A histidine in a loop, with an arginine and a phenylalanine just along the chain, marks the site considered here on an acyl-CoA N-acyltransferase from Auriculariales sp. MPI-PUGE-AT-0066. The binder was a 124-residue nanobody, numbered sequentially rather than by an antibody scheme. All structures and binding outcomes were computed, not measured.

Target sequence: MSNLVVRSATLEDLSAIEELRTAAFDESGDSLRVFPGGLTDPEGLQQFLLERIRKNLSGEDPTVSAQIWMVAEDSVTRKLAAVMRYEKFEDVCAKPQVPIIELPFAGPDSARFFNELTATRRELMGSQLHYYVHLLAAHPRFQRRGAARALMSHLFTIANSEDTTIYLESSQVAVPVYKRLGFKEMGRTIPFPCAPGEELGSVVSTIMIKEPES

Starting nanobody: QVQLVESGGGLVQAGDSLRVSCAGSGFTSKFKLLGWFRQAPGKEREFVASIKRFGSTYYADSVRGRFTISRDNAESMMYLQMNSLKPEDTAVYYCAAAKYGWGGPPDEDDFDYWGQGTQVTVSS

The predicted pose of the binder on its target:
Amino acid sequence: MSNLVVRSATLEDLSAIEELRTAAFDESGDSLRVFPGGLTDPEGLQQFLLERIRKNLSGEDPTVSAQIWMVAEDSVTRKLAAVMRYEKFEDVCAKPQVPIIELPFAGPDSARFFNELTATRRELMGSQLHYYVHLLAAHPRFQRRGAARALMSHLFTIANSEDTTIYLESSQVAVPVYKRLGFKEMGRTIPFPCAPGEELGSVVSTIMIKEPES
Amino acid sequence: QVQLVESGGGLVQAGDSLRVSCAGSGFTSKFKLLGWFRQAPGKEREFVASIKRFGSTYYADSVRGRFTISRDNAESMMYLQMNSLKPEDTAVYYCAAAKYGWGGPPDEDDFDYWGQGTQVTVSS
């Protein structure tokens, strides 16, 4: 039986969230596709990512202050099993898209990827009210224990009560998981950044939505 | 295949210093958390110190200020410098490694790989 407690994240969770995200990124290999600068400066990348999480959780960066962080905590050990970061958008097109030009540690294709994620969501959702899942990750030792499902169930309850669609970009391996949770593919994919020697489009993010249930 | 081998244990006098070492085989530089545990005769194994991949450390209260953990990822080595040794520090010292970190105080169950131990004896 799962002993998971879903709760809001606080600044006290900062180290655990960073460790969890790093563990999940290392398992998938995606960190180095997006941030190849981490090969030569892995400590610098860790500090960069940690500071972004801290600014988000503290609310001191208004560009991310609307993002909600939830964690699934094991009630016995108090270890974090999973984290979800999501945001409600009334109208994703209310403000002009501000293109990302460059990012610390990022590869030459990373800005294109993030800009395309935003442009695609703006095209598909327009002024439609929706929840956007920025991040859903489970610690490798808690995978297949329902931690990600517990976090998504929290969001489903909210989205259903508000009659609101949930939108996300899924990794290839997570598509079947989201389908079992009631998400449907929208027939759109976005090429993920390539590792050296990979062809653009060999790894993709898949656009998926879940409509509210009565 | 991961193999951890401790060395550097021995007999010392109270107040002395001693450094124990842990050599890793395989991909020990990939481990997010390395640690030292110890077990005195007739007691449960207890946490001593841990160090994350980039140098963040955590110490048990009983050794804080006296012991220093360090790691050399390039050489696949971990060290425990033990200063101001007391008879209470007498134990078999085990190195341990974890593939993943958790953020927060380390727990014995966090560690996936263990060495065979090295004896440290502190005489009064």

Each variant was made from the template, meaning the best design so far, and compared with it. The starting design had no reliably predicted pose.

## Variant 1: F54M and F111G

For F54M in CDR2 with F111G in CDR3, predicted binding was lower. Two aromatic rings were removed, but the pose remained uncertain, so neither contacts nor either edit alone could be blamed.

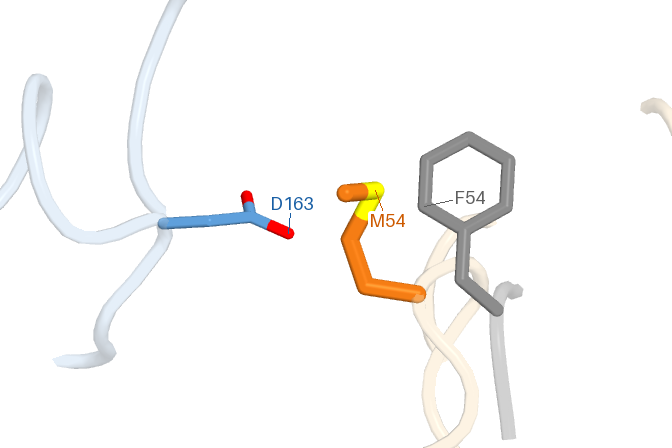
F54M near target D163, with the old binder laid onto the new pose; in close-ups the old side chain is gray, the new one orange and target residues blue. Here and below, any dashes link polar atoms that lie close in one sampled model; the discussion ignores those that don't recur across predictions.

## Variant 2: K99R

In silico, the K99R variant's affinity was on par with the template's. The CDR3 arginine preserved the positive charge but made no lasting target contact, and it was not kept.

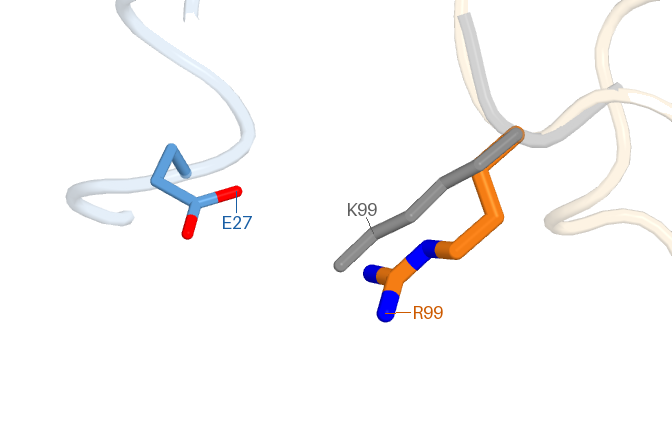
K99R with target E27.

## Variant 3: K52Y

With K52Y, the modelled complex seemed just as tightly bound. The CDR2 tyrosine only grazed target E19, and the template retained its lysine.

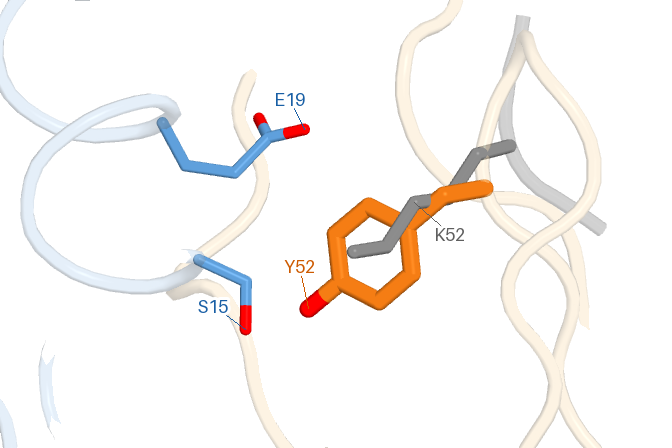
K52Y with target S15 and E19.

## Variant 4: F54N

The F54N variant lost predicted affinity. A small polar amide replaced a hydrophobic ring, but with both poses unsettled, contacts offered no explanation.

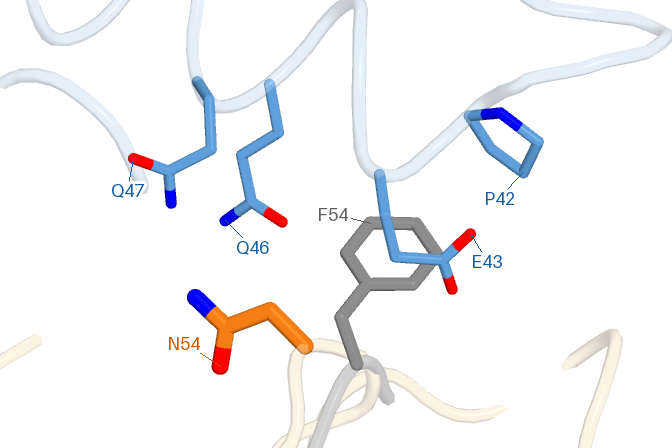
F54N with target P42, E43, Q46 and Q47.

## Variant 5: D110Q and F111Q

For D110Q with F111Q, computed binding was weaker. CDR3 gave up a negative charge and a ring together, and no dependable pose emerged to show which mattered.

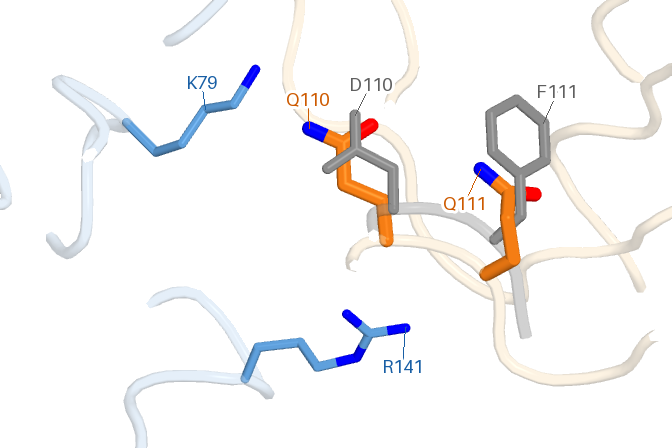
D110Q and F111Q with target K79 and R141.

## Variant 6: D112G

In silico, the D112G variant's affinity declined. Glycine removes a charge and can loosen a loop, but the pose was too uncertain to establish either as the cause.

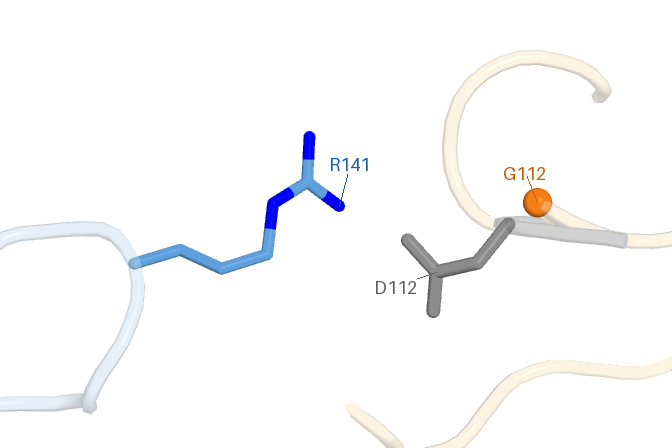
D112G with target R141.

## Variant 7: F54L and D112T

With F54L and D112T, the modelled complex seemed more loosely bound. Again there was no trustworthy pose, and the effects of the two edits could not be separated. The starting design remained the template.

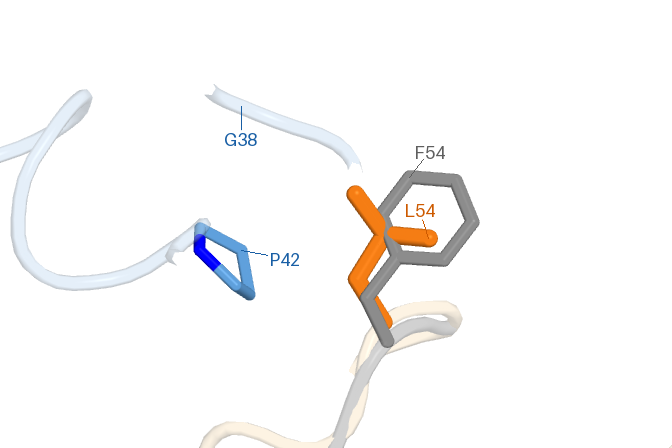
F54L near target G38 and P42, with the old binder laid onto the new pose.

## Variant 8: K32R

The K32R variant gained predicted affinity and became the template. Where the CDR1 lysine had no defined placement, arginine formed a salt bridge with target E19 and packed against T22 on the same helix. Both side chains are positive, so the benefit probably came from arginine's longer reach and its flat guanidinium group, which pairs well with carboxylates.

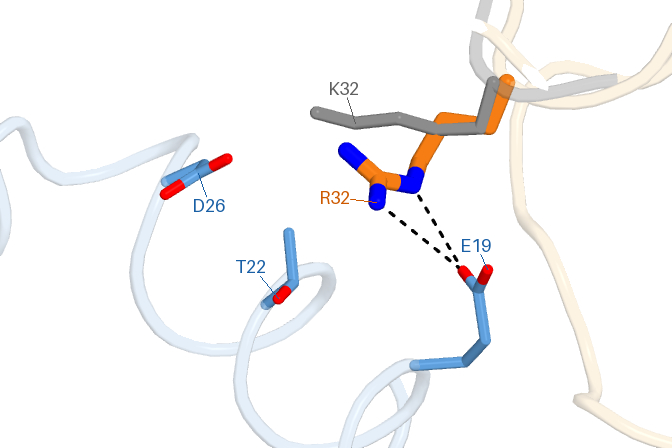
K32R with target E19, T22 and D26.

## Variant 9: G101A

For G101A, predicted binding was higher, and the edit was carried forward. In CDR3, the glycine backbone had hydrogen-bonded to target H139, whereas alanine packed against target E19. The added methyl group may have filled a small gap beside the helix while also restraining the loop.

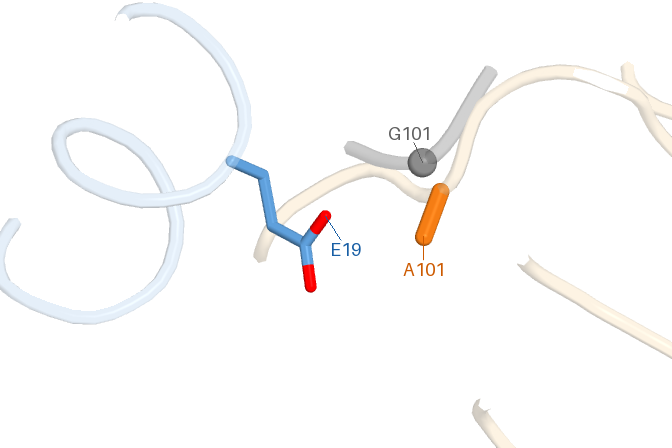
G101A with target E19.

## Variant 10: P106V

In silico, the P106V variant's affinity fell below the template's. Neither side chain had a persistent target contact. Elsewhere in CDR3, Y100 stopped packing against target R141, and the D109 backbone gained a hydrogen bond to that arginine. Proline may therefore have helped indirectly, by holding the loop's shape.

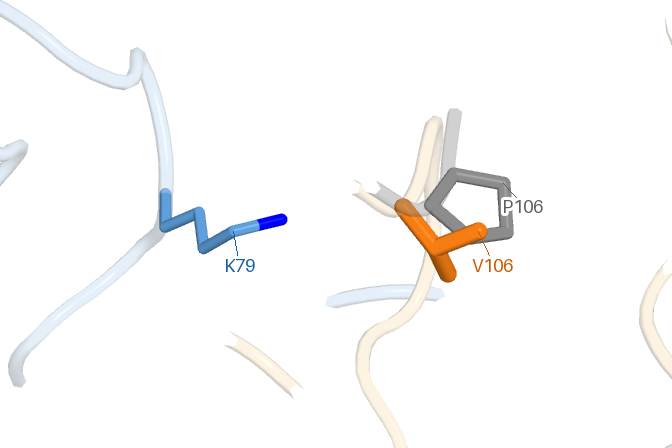
P106V with target K79.

## Variant 11: W102G

With W102G, the modelled complex seemed far more loosely bound. The CDR3 tryptophan had packed against target K79, H139, R141 and F142, while glycine merely brushed E19 and H139. Binder Y100 also left target H139, P140 and R141 for D26.

New backbone hydrogen bonds, from binder A101 to target H139 and from binder G103 to target L80, did not compensate. The likely cost was the loss of nonpolar bulk against the target's loops.

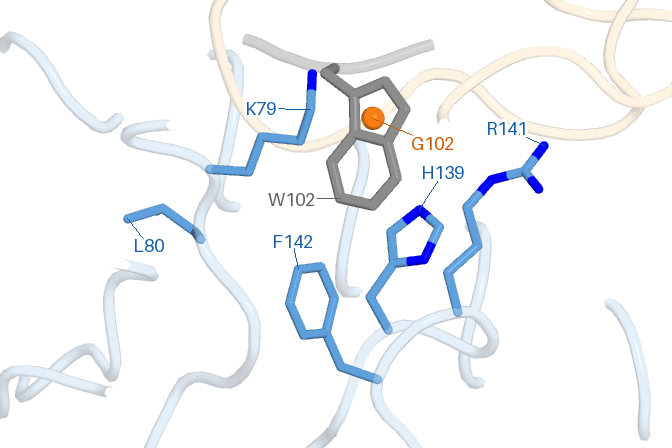
W102G with target K79, L80, H139, R141 and F142.

## Variant 12: D107Y

The D107Y variant kept its predicted affinity and was not adopted. The CDR3 aspartate had formed a salt bridge with target K79, and tyrosine found no regular partner. That ion pair apparently contributed little, as is common for those exposed to water.

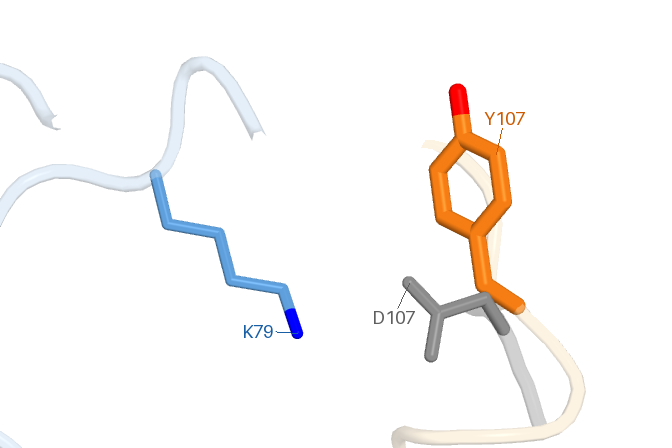
D107Y with target K79.

## Variant 13: A101Y

For A101Y, computed binding was much lower. Alanine had rested against target E19, but with tyrosine the binder could no longer be placed reliably. A space that suited a methyl group was probably too tight for a ring.

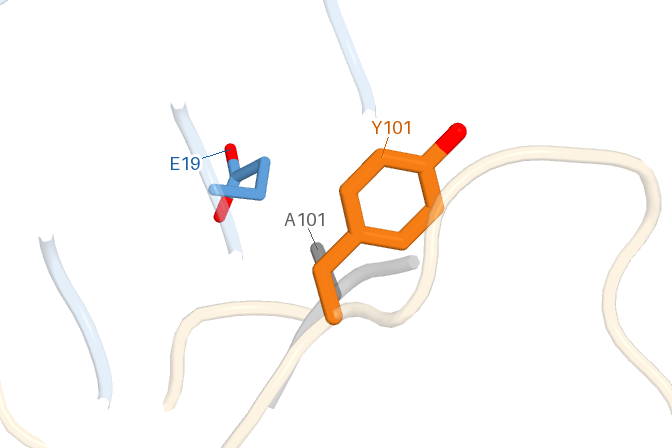
A101Y with target E19.

## Variant 14: Y100R

In silico, the Y100R variant's affinity declined sharply. The CDR3 tyrosine had packed against target A23, H139, P140 and R141 and hydrogen-bonded to E27, spanning helix and loop. Arginine left the pose unresolved. A flexible, charged side chain presumably could not replace the ring's packing, and target R141 may have repelled it.

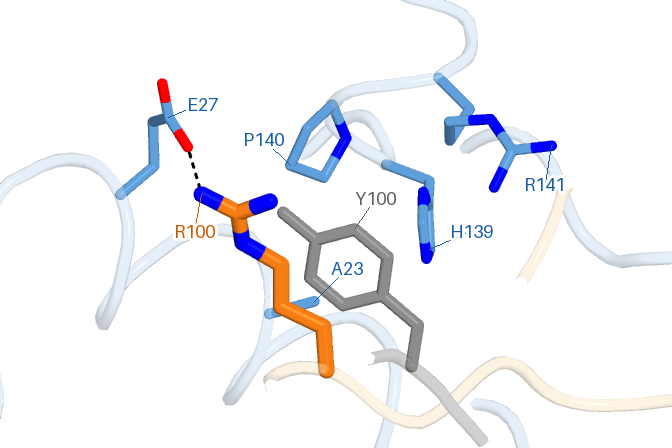
Y100R with target A23, E27, H139, P140 and R141.

## Variant 15: R32Y

With R32Y, the modelled complex seemed much more loosely bound. In this template, arginine packed against target T22 and formed its salt bridge with D26. Tyrosine gave no dependable pose, plausibly because a neutral ring cannot form an ion pair with this acidic helix.

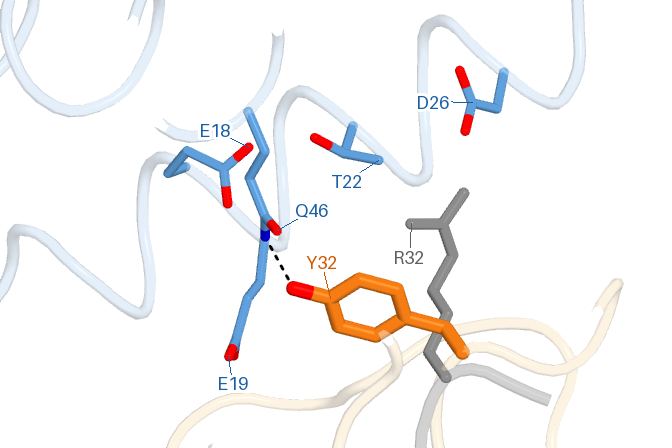
R32Y with target E18, E19, T22, D26 and Q46.

## Variant 16: R32H and F54Q

The variant carrying R32H and F54Q lost a great deal of predicted affinity. R32 had engaged target T22 and D26, and F54 had packed against P42, E43 and Q46 on another helix. Afterwards the pose was uncertain. Histidine is shorter than arginine and mostly neutral, and glutamine is more polar than phenylalanine, so either edit or both could have been responsible.

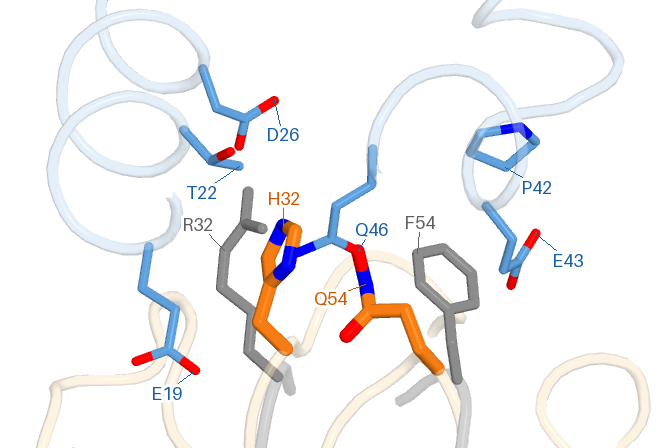
F54Q and R32H with target E19, T22, D26, P42, E43 and Q46.

## Variant 17: Y58E and W102I

For Y58E with W102I, predicted binding was higher, and both edits entered the template. Position 58 in CDR2 had no stable target contact before or after. Isoleucine retained tryptophan's packing against target K79, H139 and F142, though not R141. Binder Y100 moved off target H139 and R141 onto D26, while the A101 and G103 backbones hydrogen-bonded to target H139 and L80, respectively.

The same backbone bonds had appeared with W102G, so they were not sufficient alone. Isoleucine may have let the loop settle close while preserving nonpolar packing. Neither edit was tried separately, however, so the gain belonged to the pair.

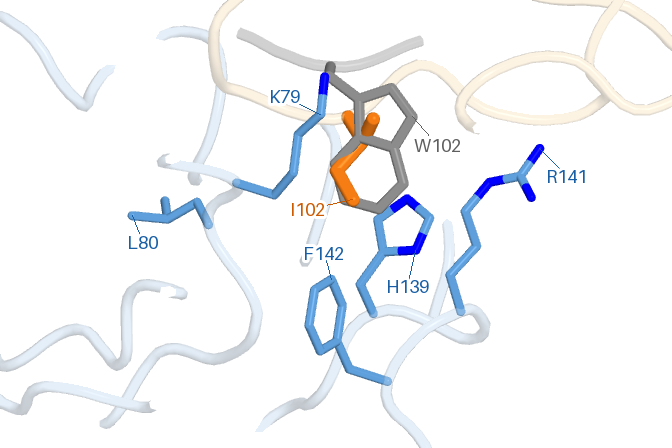
W102I with target K79, L80, H139, R141 and F142.

## Variant 18: F54L

In silico, the F54L variant's affinity improved over the template's, and the edit was kept. Phenylalanine had packed against target P42, E43 and Q46, whereas leucine lay against E43, Q46 and Q47. Binder R32 exchanged its salt bridge to target D26 for bridges to E18 and E19, also packing against E19, and binder Y100 lost contact with target P140.

The compact, branched leucine may have fitted the helix better and allowed R32 to shift. F54L had fared worse in variant 7, but there it came with D112T and a template lacking a settled pose.

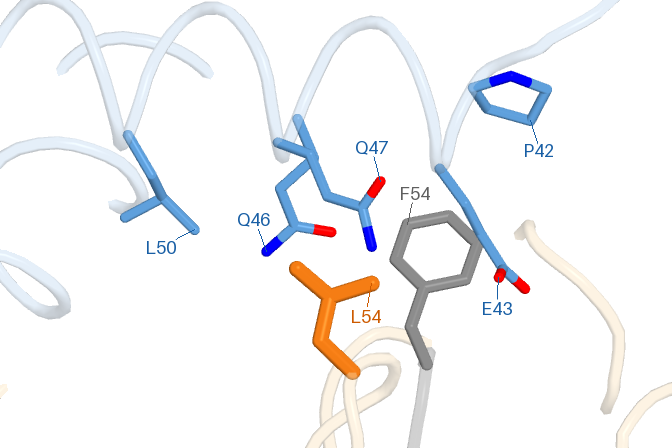
F54L with target P42, E43, Q46, Q47 and L50.

## The final design and what the target favors

Variant 18 was the best design overall, combining K32R, F54L, Y58E, G101A and W102I. Its interface was modelled with confidence, and its predicted binding was far better than the starting design's.

Final nanobody: QVQLVESGGGLVQAGDSLRVSCAGSGFTSKFRLLGWFRQAPGKEREFVASIKRLGSTEYADSVRGRFTISRDNAESMMYLQMNSLKPEDTAVYYCAAAKYAIGGPPDEDDFDYWGQGTQVTVSS

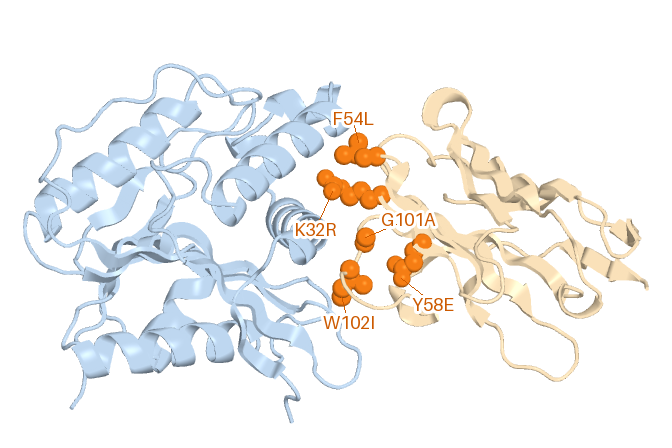
The whole final complex, with the target pale blue, the binder pale orange and side chains that differ from the start as orange spheres.

The predictions favored arginine at binder position 32, facing the acidic helix that carries target E18, E19 and D26. In CDR3 they favored tyrosine at 100, finally against target T22, A23 and D26, and a small alanine at 101 against E19. Position 102 appeared to need a substantial hydrophobic side chain against target K79, H139 and F142, with isoleucine in the best design. Proline at 106 was preferred to valine despite lacking steady contact.

In CDR2, leucine at 54 suited the helix bearing target E43, Q46 and Q47, with binder R53 hydrogen-bonding to the target's P42 backbone and Q46, though R53 was never varied. Positions 52, 99 and 107 tolerated the substitutions tried.

The predictions argued most strongly against tyrosine at 32 or 101, arginine at 100, glycine at 102, and R32H combined with F54Q. Asparagine at 54 and glycine at 112 were also disfavored, though only in the starting design, whose pose was uncertain.